# Reshaping an antibody's interface with a nucleotidyltransferase domain

The surface covered by this antibody consisted of a set of strands flanked by helices and loops, with hydrophobic patches interspersed among acidic and basic side chains. It belonged to a nucleotidyltransferase domain-containing protein from the TACK group, and the binder was an antibody Fv. Nothing was measured experimentally: all structures and binding effects were computational predictions.

Target sequence: MMEILDEIRKIAMKRKEILAAGLFGSLARGNYNERSDIDVFVITERELSLEEQDKLYHEFSGLIERFKRDVTVLVYDIEGLKKVPSWQTLNLIRDAIFAYDRGGIKEVFREILRKAEERGIVYDEKDGVFKLRRPGRVVFSL

Starting antibody: VH: EVQLVESGGGLVKPGGSLKLSCAASGFSIRSQNMSWVRQTPEKRLELVAHIQVIGGPTYYPDTVKGRFTISRDNAKNTLYLQMSSLKSEDTAMYYCTRNRLQDDAPEYWGQGTTLTVSS VL: DIVMTQSHKFMSTSVGDRVSITCKASQDVESYVAWYQQRPGQSPKLLIYSADRRYTGVPDRFTGSGSGTDFTFTISSVQAEDLAVYYCQQTYDSPSTFGGGTKLEIK

Modelled complex:
Amino acid sequence: MMEILDEIRKIAMKRKEILAAGLFGSLARGNYNERSDIDVFVITERELSLEEQDKLYHEFSGLIERFKRDVTVLVYDIEGLKKVPSWQTLNLIRDAIFAYDRGGIKEVFREILRKAEERGIVYDEKDGVFKLRRPGRVVFSL
Amino acid sequence: EVQLVESGGGLVKPGGSLKLSCAASGFSIRSQNMSWVRQTPEKRLELVAHIQVIGGPTYYPDTVKGRFTISRDNAKNTLYLQMSSLKSEDTAMYYCTRNRLQDDAPEYWGQGTTLTVSS
Amino acid sequence: DIVMTQSHKFMSTSVGDRVSITCKASQDVESYVAWYQQRPGQSPKLLIYSADRRYTGVPDRFTGSGSGTDFTFTISSVQAEDLAVYYCQQTYDSPSTFGGGTKLEIK
């Protein structure tokens, strides 16, 4: 875990457009196995082109050789993140373990969780996910 | 370079089955929301299958639910659309799309593969 | 399902004109609307996302506006290469749905 986070931090620090990066998914929750992916989130200061996103993935793909696990990289620009586009995004925010944060992104995550609670969106501790008190897709903006 | 290359289209009789493939390169399909979008001869666009990142759910409109199945093979970096009980109204150009993570808008479209369902 | 309605199938224009294409959602979709251009023989291309955000590489003459149910796509000065079919799409709720398209034609 710490070794993986340290490598994520080193990669993220090289790119000025990255505001924050870290882990989510089973590794961040602590319920992983030998075959679990390294699920990486990256928050950028602006929208990246397809080519730029591709380059980011390739930089993080070095984790595959180092740690012998497949890698998934989810890239959000800060404005897109604030729209909270899906339940997976909300669950990512809840689970996140930061390796690097130079843009106050931890506070943005806390604010998103606070607003979700205000809107009646609840975390189900038994199932370890956010669930809607009322049926419907959760979409909101900060 | 991002590429999406669809294949497997063709001529099929009503009631038949067909499986479309979309070979992706330049990115990992497990990191993106992806869809199949069809364009009818009348030029209407219809999303017919959607799959979200990281074991996320799949979605289908009622017009194809129960007949179409989207899946992906992460090892081959390939997206599939399994179609069964085909009808003449399924005749269309089928596009594979890579969607924006933030708002799910299709930001990259393949060139498409044609399905014709005719007696 | 959310219905996206583009009231005009065809719009006539001339090079240099300002043209606006409208799209109406059957229910509130906030800002989750995208606009696409499809030139003859090509796949659709994303121009606008989140109602008013220009996709990377898209010229400044293309703009979007609106929220809720009423959305507008505007070309400030039409170029010859802008003659295409334009589609709106909502991405607010599943299944995501497209408008019927609006074809720009030369008078």
């Amino acid at each position: 875990m710490m070794e993986i986070l340290d490598e994520i931090r080193k990669i993220a620090m090289k790119r000025k457009e990255i505001l924050a990066a870290g882990l989510f998914g089973s590794l961040a929750r602590g319920n992983y196995n030998e075959r679990s992916d390294i699920d990486v989130f990256v928050i950028t200061e602006r929208e990246l082109s397809l080519e730029e996103q591709d380059k980011l993935y390739h930089e993080f793909s070095g984790l595959i050789e180092r740690f012998k696990r497949d890698v998934t990289v989810l890239v959000y620009d800060i404005e897109g993140l604030k729209k909270v586009p899906s339940w997976q995004t909300l669950n990512l925010i809840r689970d996140a373990i930061f390796a690097y944060d130079r843009g106050g992104i931890k506070e943005v995550f806390r604010e998103i969780l606070r607003k979700a609670e205000e809107r009646g969106i609840v975390y189900d501790e038994k199932d370890g996910v956010f669930k809607l008190r009322r049926p419907g897709r959760v979409v909101f903006s900060l | 370079e991002v590429q999406l290359v669809e294949s497997g289209g063709g001529l099929v009789k009503p009631g038949g089955s067909l499986k479309l493939s979309c070979a992706a390169s330049g990115f990992s399909i497990r990191s993106q929301n992806m869809s199949w979008v069809r364009q009818t001869p009348e030029k209407r666009l219809e999303l017919v299958a959607h799959i979200q990142v990281i074991g996320g759910p799949t979605y289908y409109p009622d017009t194809v639910k129960g007949r179409f199945t989207i899946s992906r093979d992460n090892a081959k970096n390939t997206l599939y659309l399994q179609m069964s009980s085909l009808k003449s109204e399924d005749t269309a150009m089928y596009y594979c799309t890579r969607n924006r993570l933030q708002d799910d808008a299709p930001e990259y479209w393949g060139q498409g593969t044609t399905l014709t369902v005719s007696s | 399902d959310i219905v996206m309605t583009q009231s005009h199938k065809f719009m006539s224009t001339s090079v240099g004109d300002r043209v606006s294409i409208t799209c109406k959602a059957s229910q509130d979709v906030e800002s989750y609307v995208a606009w696409y251009q499809q030139r003859p023989g090509q796949s659709p291309k994303l121009l606008i996302y989140s109602a008013d955000r220009r996709y990377t590489g898209v010229p400044d003459r293309f703009t979007g506006s609106g929220s809720g149910t009423d959305f507008t796509f505007t070309i400030s000065s039409v170029q010859a290469e802008d003659l295409a079919v334009y589609y709106c799409q909502q991405t607010y709720d599943s299944p995501s749905t497209f408008g019927g398209g609006t074809k720009l034609e030369i008078k």

Antibody residues are marked HC (heavy chain) or LC (light chain), and unmarked residues belong to the target. Numbering is sequential along each chain and follows no antibody scheme. Each mutant was built on and compared with the baseline, the best design up to that point.

## The rim from Lys83 to Gln88 and the C-terminal loop

The first mutant combined HC p.Gln52Glu/LC p.Tyr32Trp. HC Gln52, in CDR-H2, had grazed Gln88, while LC Tyr32, in CDR-L1, had hydrogen-bonded to the Lys83 backbone and rested on Val139. Predicted affinity went up, and this mutant became the baseline. LC Trp32 lay against Lys83 and Pro85, HC Glu52 only brushed Ser86 and Gln88, and a close approach between the like charges of HC Glu107 and Glu47 disappeared. The broad indole plausibly suited the proline ring and the lysine's aliphatic stem, although neither replacement was tested alone.

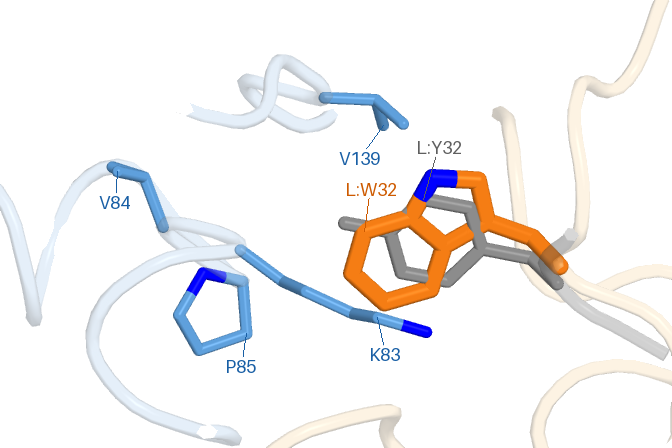
LC p.Tyr32Trp near Lys83, Pro85 and Val139, with the old side chain gray, the new one orange and target residues blue. These views use one predicted model apiece and draw its polar contacts as dashes; the discussion ignores those that don't recur across predictions.

Next came LC p.Glu30Trp/LC p.Asp93Leu. LC Glu30 had made no lasting contact, whereas LC Asp93, in CDR-L3, had formed a salt bridge with Arg134. Modelled target engagement was greatly reduced relative to the baseline. The antibody could not be placed reliably, leaving no new contacts to interpret. Removing a carboxylate from beside a basic loop was a possible cause, as was the added bulk of tryptophan.

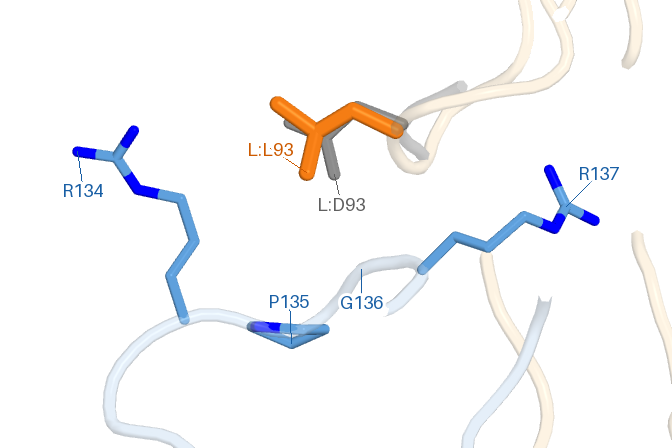
LC p.Asp93Leu beside the target loop from Arg134 to Arg137.

HC p.Asn33Val/HC p.Glu52Tyr changed a CDR-H1 asparagine with no steady target partner and the glutamate that skimmed Ser86 and Gln88. Under these replacements, predicted binding was far worse. No dependable binding arrangement emerged, and the faint original contacts did not explain so large a loss.

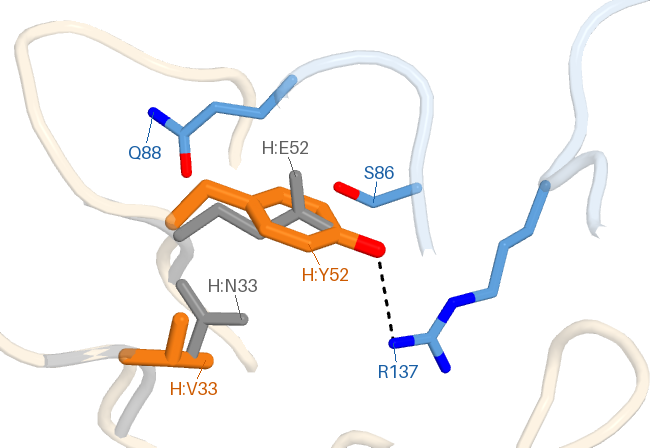
HC p.Asn33Val/HC p.Glu52Tyr with Ser86, Gln88 and Arg137.

## The strand from Val71 to Asp77

In HC p.Ser31Tyr/HC p.Glu107Tyr, aromatic rings replaced a CDR-H1 serine that had hydrogen-bonded to the Val73 backbone and a CDR-H3 glutamate that had leaned on Leu50. Bearing both, the antibody was predicted to bind much less strongly. Its position on the target was uncertain. Tyrosine may have been too large for a site where serine reached the strand's backbone, but either replacement could have been responsible.

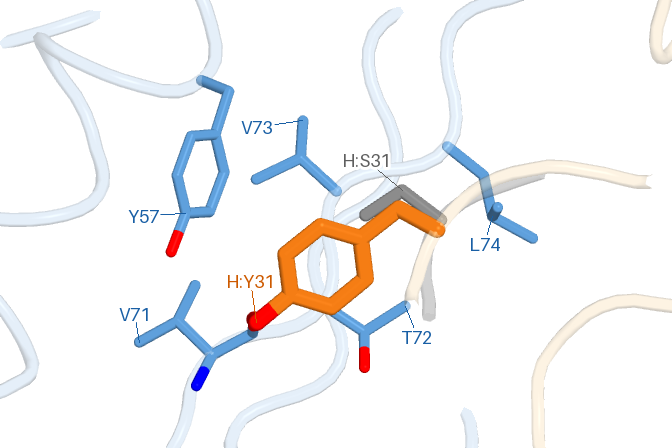
HC p.Ser31Tyr near Tyr57 and the strand from Val71 to Leu74.

Another mutant carried HC p.Gln102Ser/LC p.Glu30Gly. HC Gln102, in CDR-H3, had hydrogen-bonded to Asp77 and touched Gly80, while LC Glu30 had no regular partner. The pair destabilized the modelled complex. HC Ser102 still met Gly80 but lost the hydrogen bond, and LC Gly30 added no contact. Serine was probably too short to reach Asp77, though glycine might also have loosened CDR-L1.

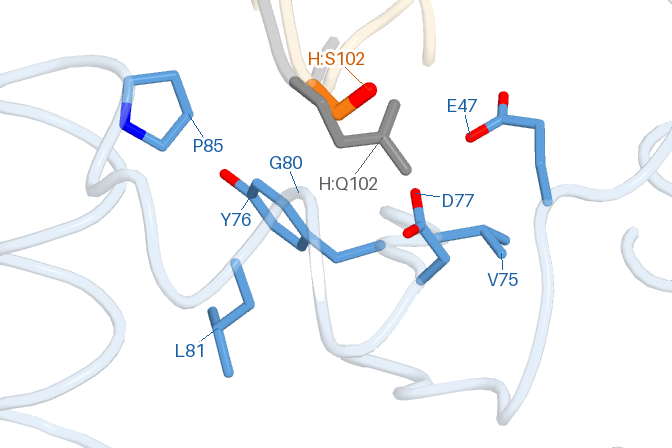
HC p.Gln102Ser among Tyr76, Asp77 and Gly80.

HC p.Ser31Arg/HC p.Leu101Ile altered the serine bonded to the Val73 backbone and a CDR-H3 leucine nestled against Leu74 and Tyr76. Predicted affinity fell sharply, and the model offered no trustworthy placement. Arginine, like tyrosine before it, may have crowded the serine's site. Isoleucine preserved hydrophobicity, but its branch nearer the backbone could also have spoiled the fit.

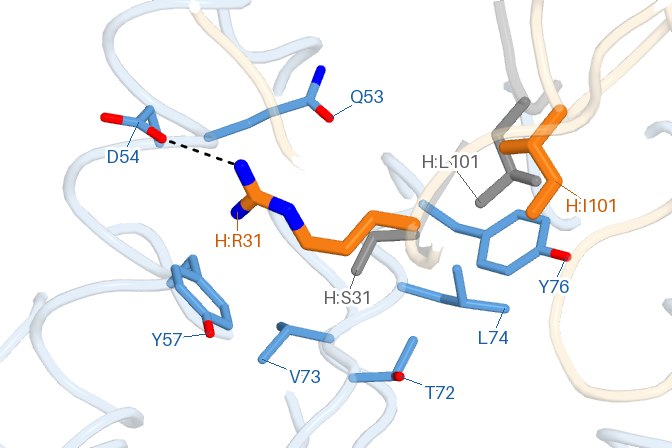
HC p.Ser31Arg/HC p.Leu101Ile with Tyr57, Val73, Leu74 and Tyr76.

## The charged edges at Glu47, Lys83 and Arg137

LC p.Arg53His/LC p.Tyr92Ile replaced a CDR-L2 arginine that had no persistent contact and a CDR-L3 tyrosine that had just reached Arg137. Computed target engagement was comparable to that of the baseline, which was retained. LC His53 found no partner, and LC Ile92 likewise only grazed Arg137. Elsewhere, HC Arg30 stopped resting on Thr72, and LC Asp93 lost its salt bridge to Arg134. That bridge therefore seemed dispensable here, so its loss alone might not account for the earlier result with LC Leu93.

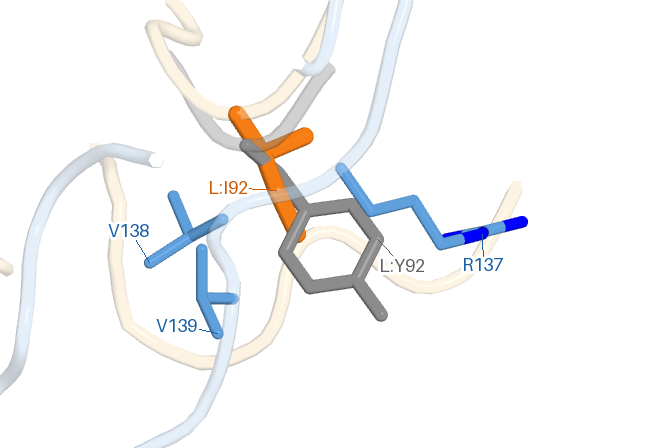
LC p.Tyr92Ile beside Arg137, Val138 and Val139.

Within CDR-H3, HC p.Arg100Gly/HC p.Asp103Leu removed an arginine salt-bridged to Glu47 and an aspartate in glancing contact with Pro85. With these changes, binding was predicted to be worse. Neither new residue engaged the target steadily. HC Gln102 gained a hydrogen bond to the Asp77 backbone, but contacts were lost between HC Ser28 and Tyr57, HC Val53 and Gln88, and LC Asp93 and Arg134. The missing charge pair, perhaps together with a more flexible loop, was a reasonable explanation.

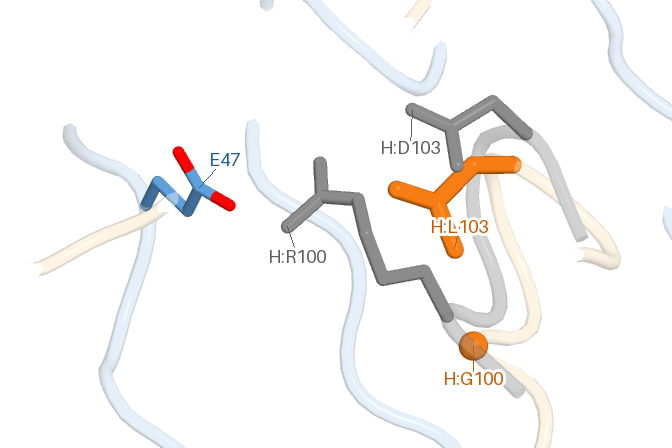
HC p.Arg100Gly/HC p.Asp103Leu shown with Glu47.

HC p.Asp104Asn/LC p.Ser31Asp took a negative charge from CDR-H3 and added one to CDR-L1. HC Asp104 had formed a salt bridge with Arg137, and LC Ser31 had lacked a stable contact. The antibody bearing this pair was expected to bind much more strongly, and it became the baseline. HC Asn104 let go of Arg137, while LC Asp31 formed a salt bridge with Lys83. LC Trp32 and LC Tyr92 both settled against Val138, the latter also making a backbone-to-backbone hydrogen bond with it. The new charge pair and closer seating of the light chain likely outweighed the lost bridge and the lost packing of HC Arg30 on Thr72, but the credit could not be divided between the replacements.

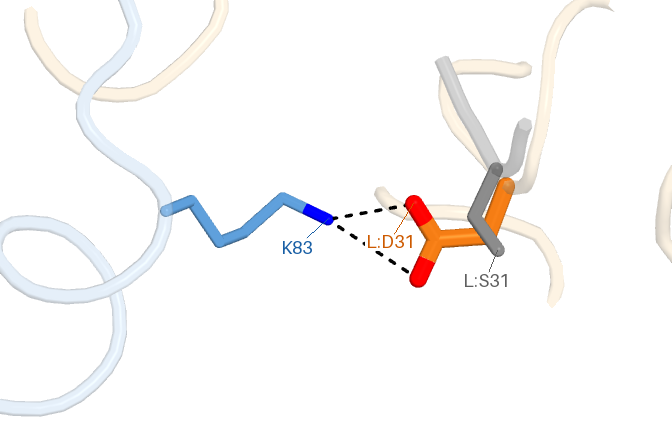
LC p.Ser31Asp next to Lys83.

## The helix from Leu50 to Tyr57

HC p.Ser28Ala/HC p.Glu107Tyr changed residues facing the same helix: HC Ser28, in CDR-H1, had lain against Tyr57, and HC Glu107 against Leu50. The result was a strong predicted destabilization of the complex. Both new side chains kept those partners, so the contacts left the loss unexplained.

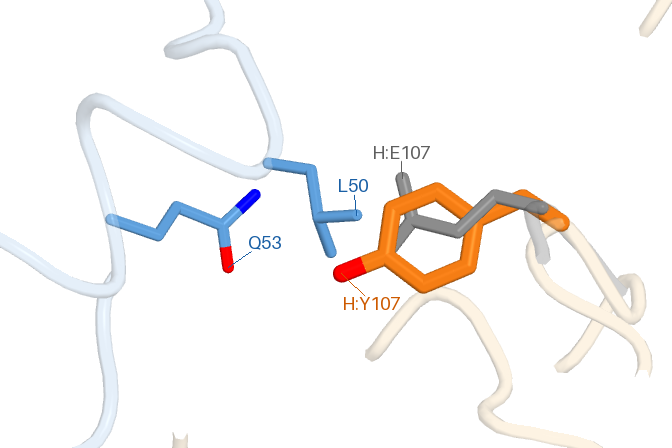
HC p.Glu107Tyr beside Leu50 and Gln53.

HC p.Gly56Ser/HC p.Glu107Tyr paired the same replacement opposite Leu50 with one at a CDR-H2 glycine that had no steady contact. Predicted affinity dropped steeply. HC Tyr107 stayed on Leu50 and even hydrogen-bonded to Gln53. However, HC Ile54 shifted from Thr72 to Leu74 and Gln88, HC Tyr59 left Gly136, and LC Tyr92 lost its backbone bond to Val138. Every mutant containing HC Tyr107 had now fared far worse, which made it the leading suspect, although it never appeared alone.

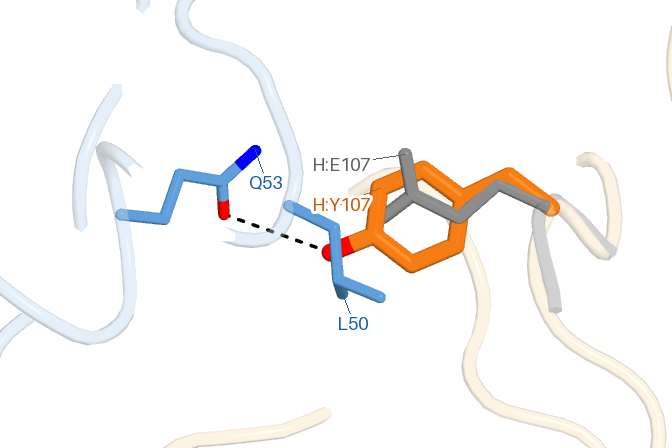
HC p.Glu107Tyr with the helix residues Leu50 and Gln53.

HC p.Ser28Gly/HC p.Arg100Gly removed the side chains that had met Tyr57 and paired with Glu47, respectively. Modelled engagement fell far below the baseline. Neither glycine held the target, and HC Arg30 no longer pressed against Asp70, though HC Ile54 gained contact with Leu74. Both mutants with HC Gly100 had lost ground, consistent with a useful Glu47 salt bridge. Losing the Tyr57 contact, also common to both, may have contributed.

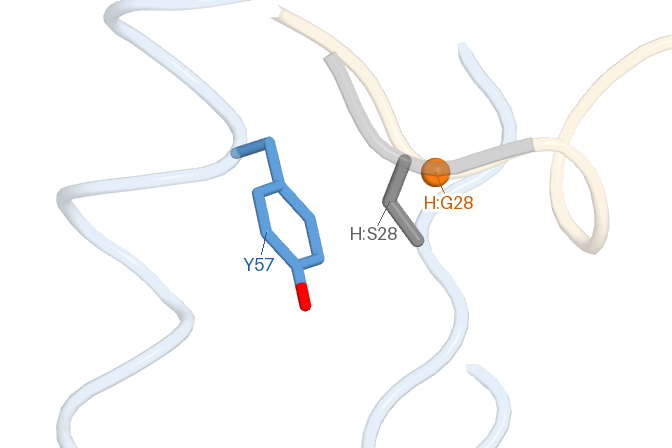
HC p.Ser28Gly opposite Tyr57.

HC p.Ser28Ala/HC p.Gln102Asn trimmed the serine on Tyr57 and the glutamine that met Asp77 and Gly80. Under this pair, predicted binding was essentially unaffected, and the baseline stayed as it was. HC Ala28 still touched Tyr57, and HC Asn102 kept both the Asp77 hydrogen bond and the Gly80 contact. The shorter amide apparently sufficed where serine had not. The tolerance of alanine here also pointed to HC Tyr107 as the problem in their earlier pairing.

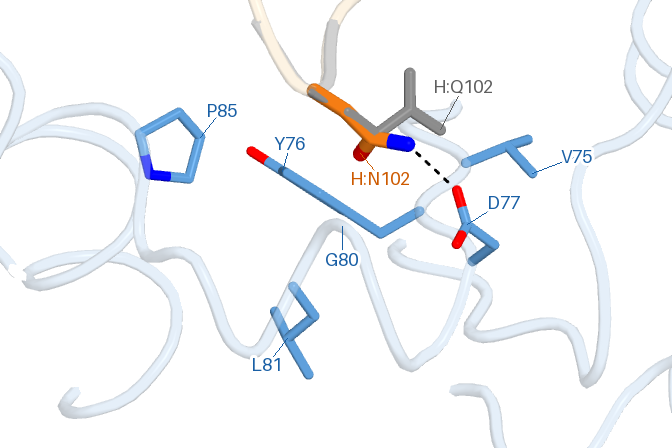
HC p.Gln102Asn among Tyr76, Asp77 and Gly80.

HC p.Arg98Tyr/LC p.Trp32Met involved both chains. HC Arg98, in CDR-H3, had rested on Leu50, hydrogen-bonded to Gln53 and formed a salt bridge with Asp54, while LC Trp32 had covered Lys83, Pro85 and Val138. With both replaced, the antibody was predicted to bind far less strongly. HC Tyr98 kept only Leu50, and LC Met32 merely brushed Val139. Packing by HC Ser28, HC Arg30 and HC Glu107 was also lost. Giving up the arginine's polar bonds and the indole's broad face probably weakened both sides of the interface.

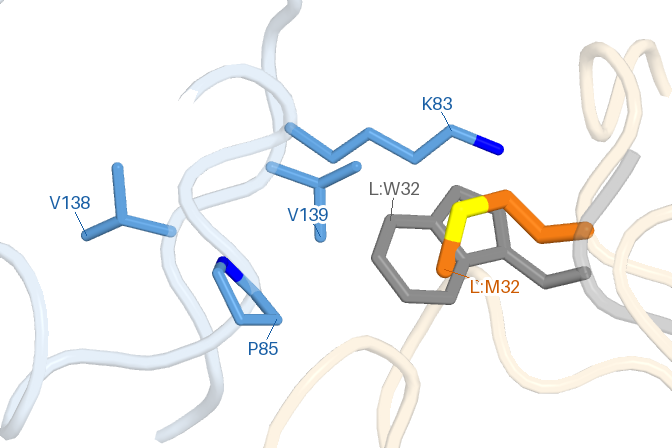
LC p.Trp32Met near Lys83, Pro85, Val138 and Val139.

## The interface as a whole

The best design carried HC p.Gln52Glu/HC p.Asp104Asn/LC p.Ser31Asp/LC p.Tyr32Trp. Its predicted binding was far better than that of the starting antibody, and its interface was modelled with moderate confidence.

Final antibody: VH: EVQLVESGGGLVKPGGSLKLSCAASGFSIRSQNMSWVRQTPEKRLELVAHIEVIGGPTYYPDTVKGRFTISRDNAKNTLYLQMSSLKSEDTAMYYCTRNRLQDNAPEYWGQGTTLTVSS VL: DIVMTQSHKFMSTSVGDRVSITCKASQDVEDWVAWYQQRPGQSPKLLIYSADRRYTGVPDRFTGSGSGTDFTFTISSVQAEDLAVYYCQQTYDSPSTFGGGTKLEIK

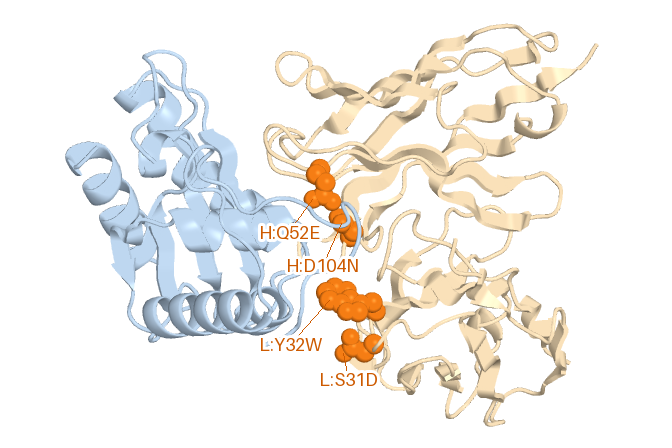
The whole final complex, with the target pale blue, the antibody pale orange and side chains that differ from the start as orange spheres.

Because replacements came in pairs, preferences at single positions remained inferences. Along the target's strands, the predictions favored a small hydrogen-bonding residue at HC position 31, leucine at HC 101 against Leu74 and Tyr76, and an amide at HC 102 for Asp77. HC Arg30, paired with Asp37 and Asp70, and the hydrophobic HC Val53 and HC Ile54 also supported this region but were never varied.

Around the edges, the predictions favored complementary charges: HC Arg98 for Asp54, HC Arg100 for Glu47 and LC Asp31 for Lys83. They also favored tryptophan at LC 32, serine or alanine at HC 28, and a CDR-L3 lying close along the loop from Arg134 to Val138. The changes they argued against were bulky side chains at HC 31, tyrosine at HC 107, glycine at HC 28 or HC 100, and the combined loss of HC Arg98 and LC Trp32. They also disfavored swapping polar rim residues for hydrophobic or aromatic ones at LC 30 and LC 93 or at HC 33 and HC 52, even where the original side chain scarcely met the target.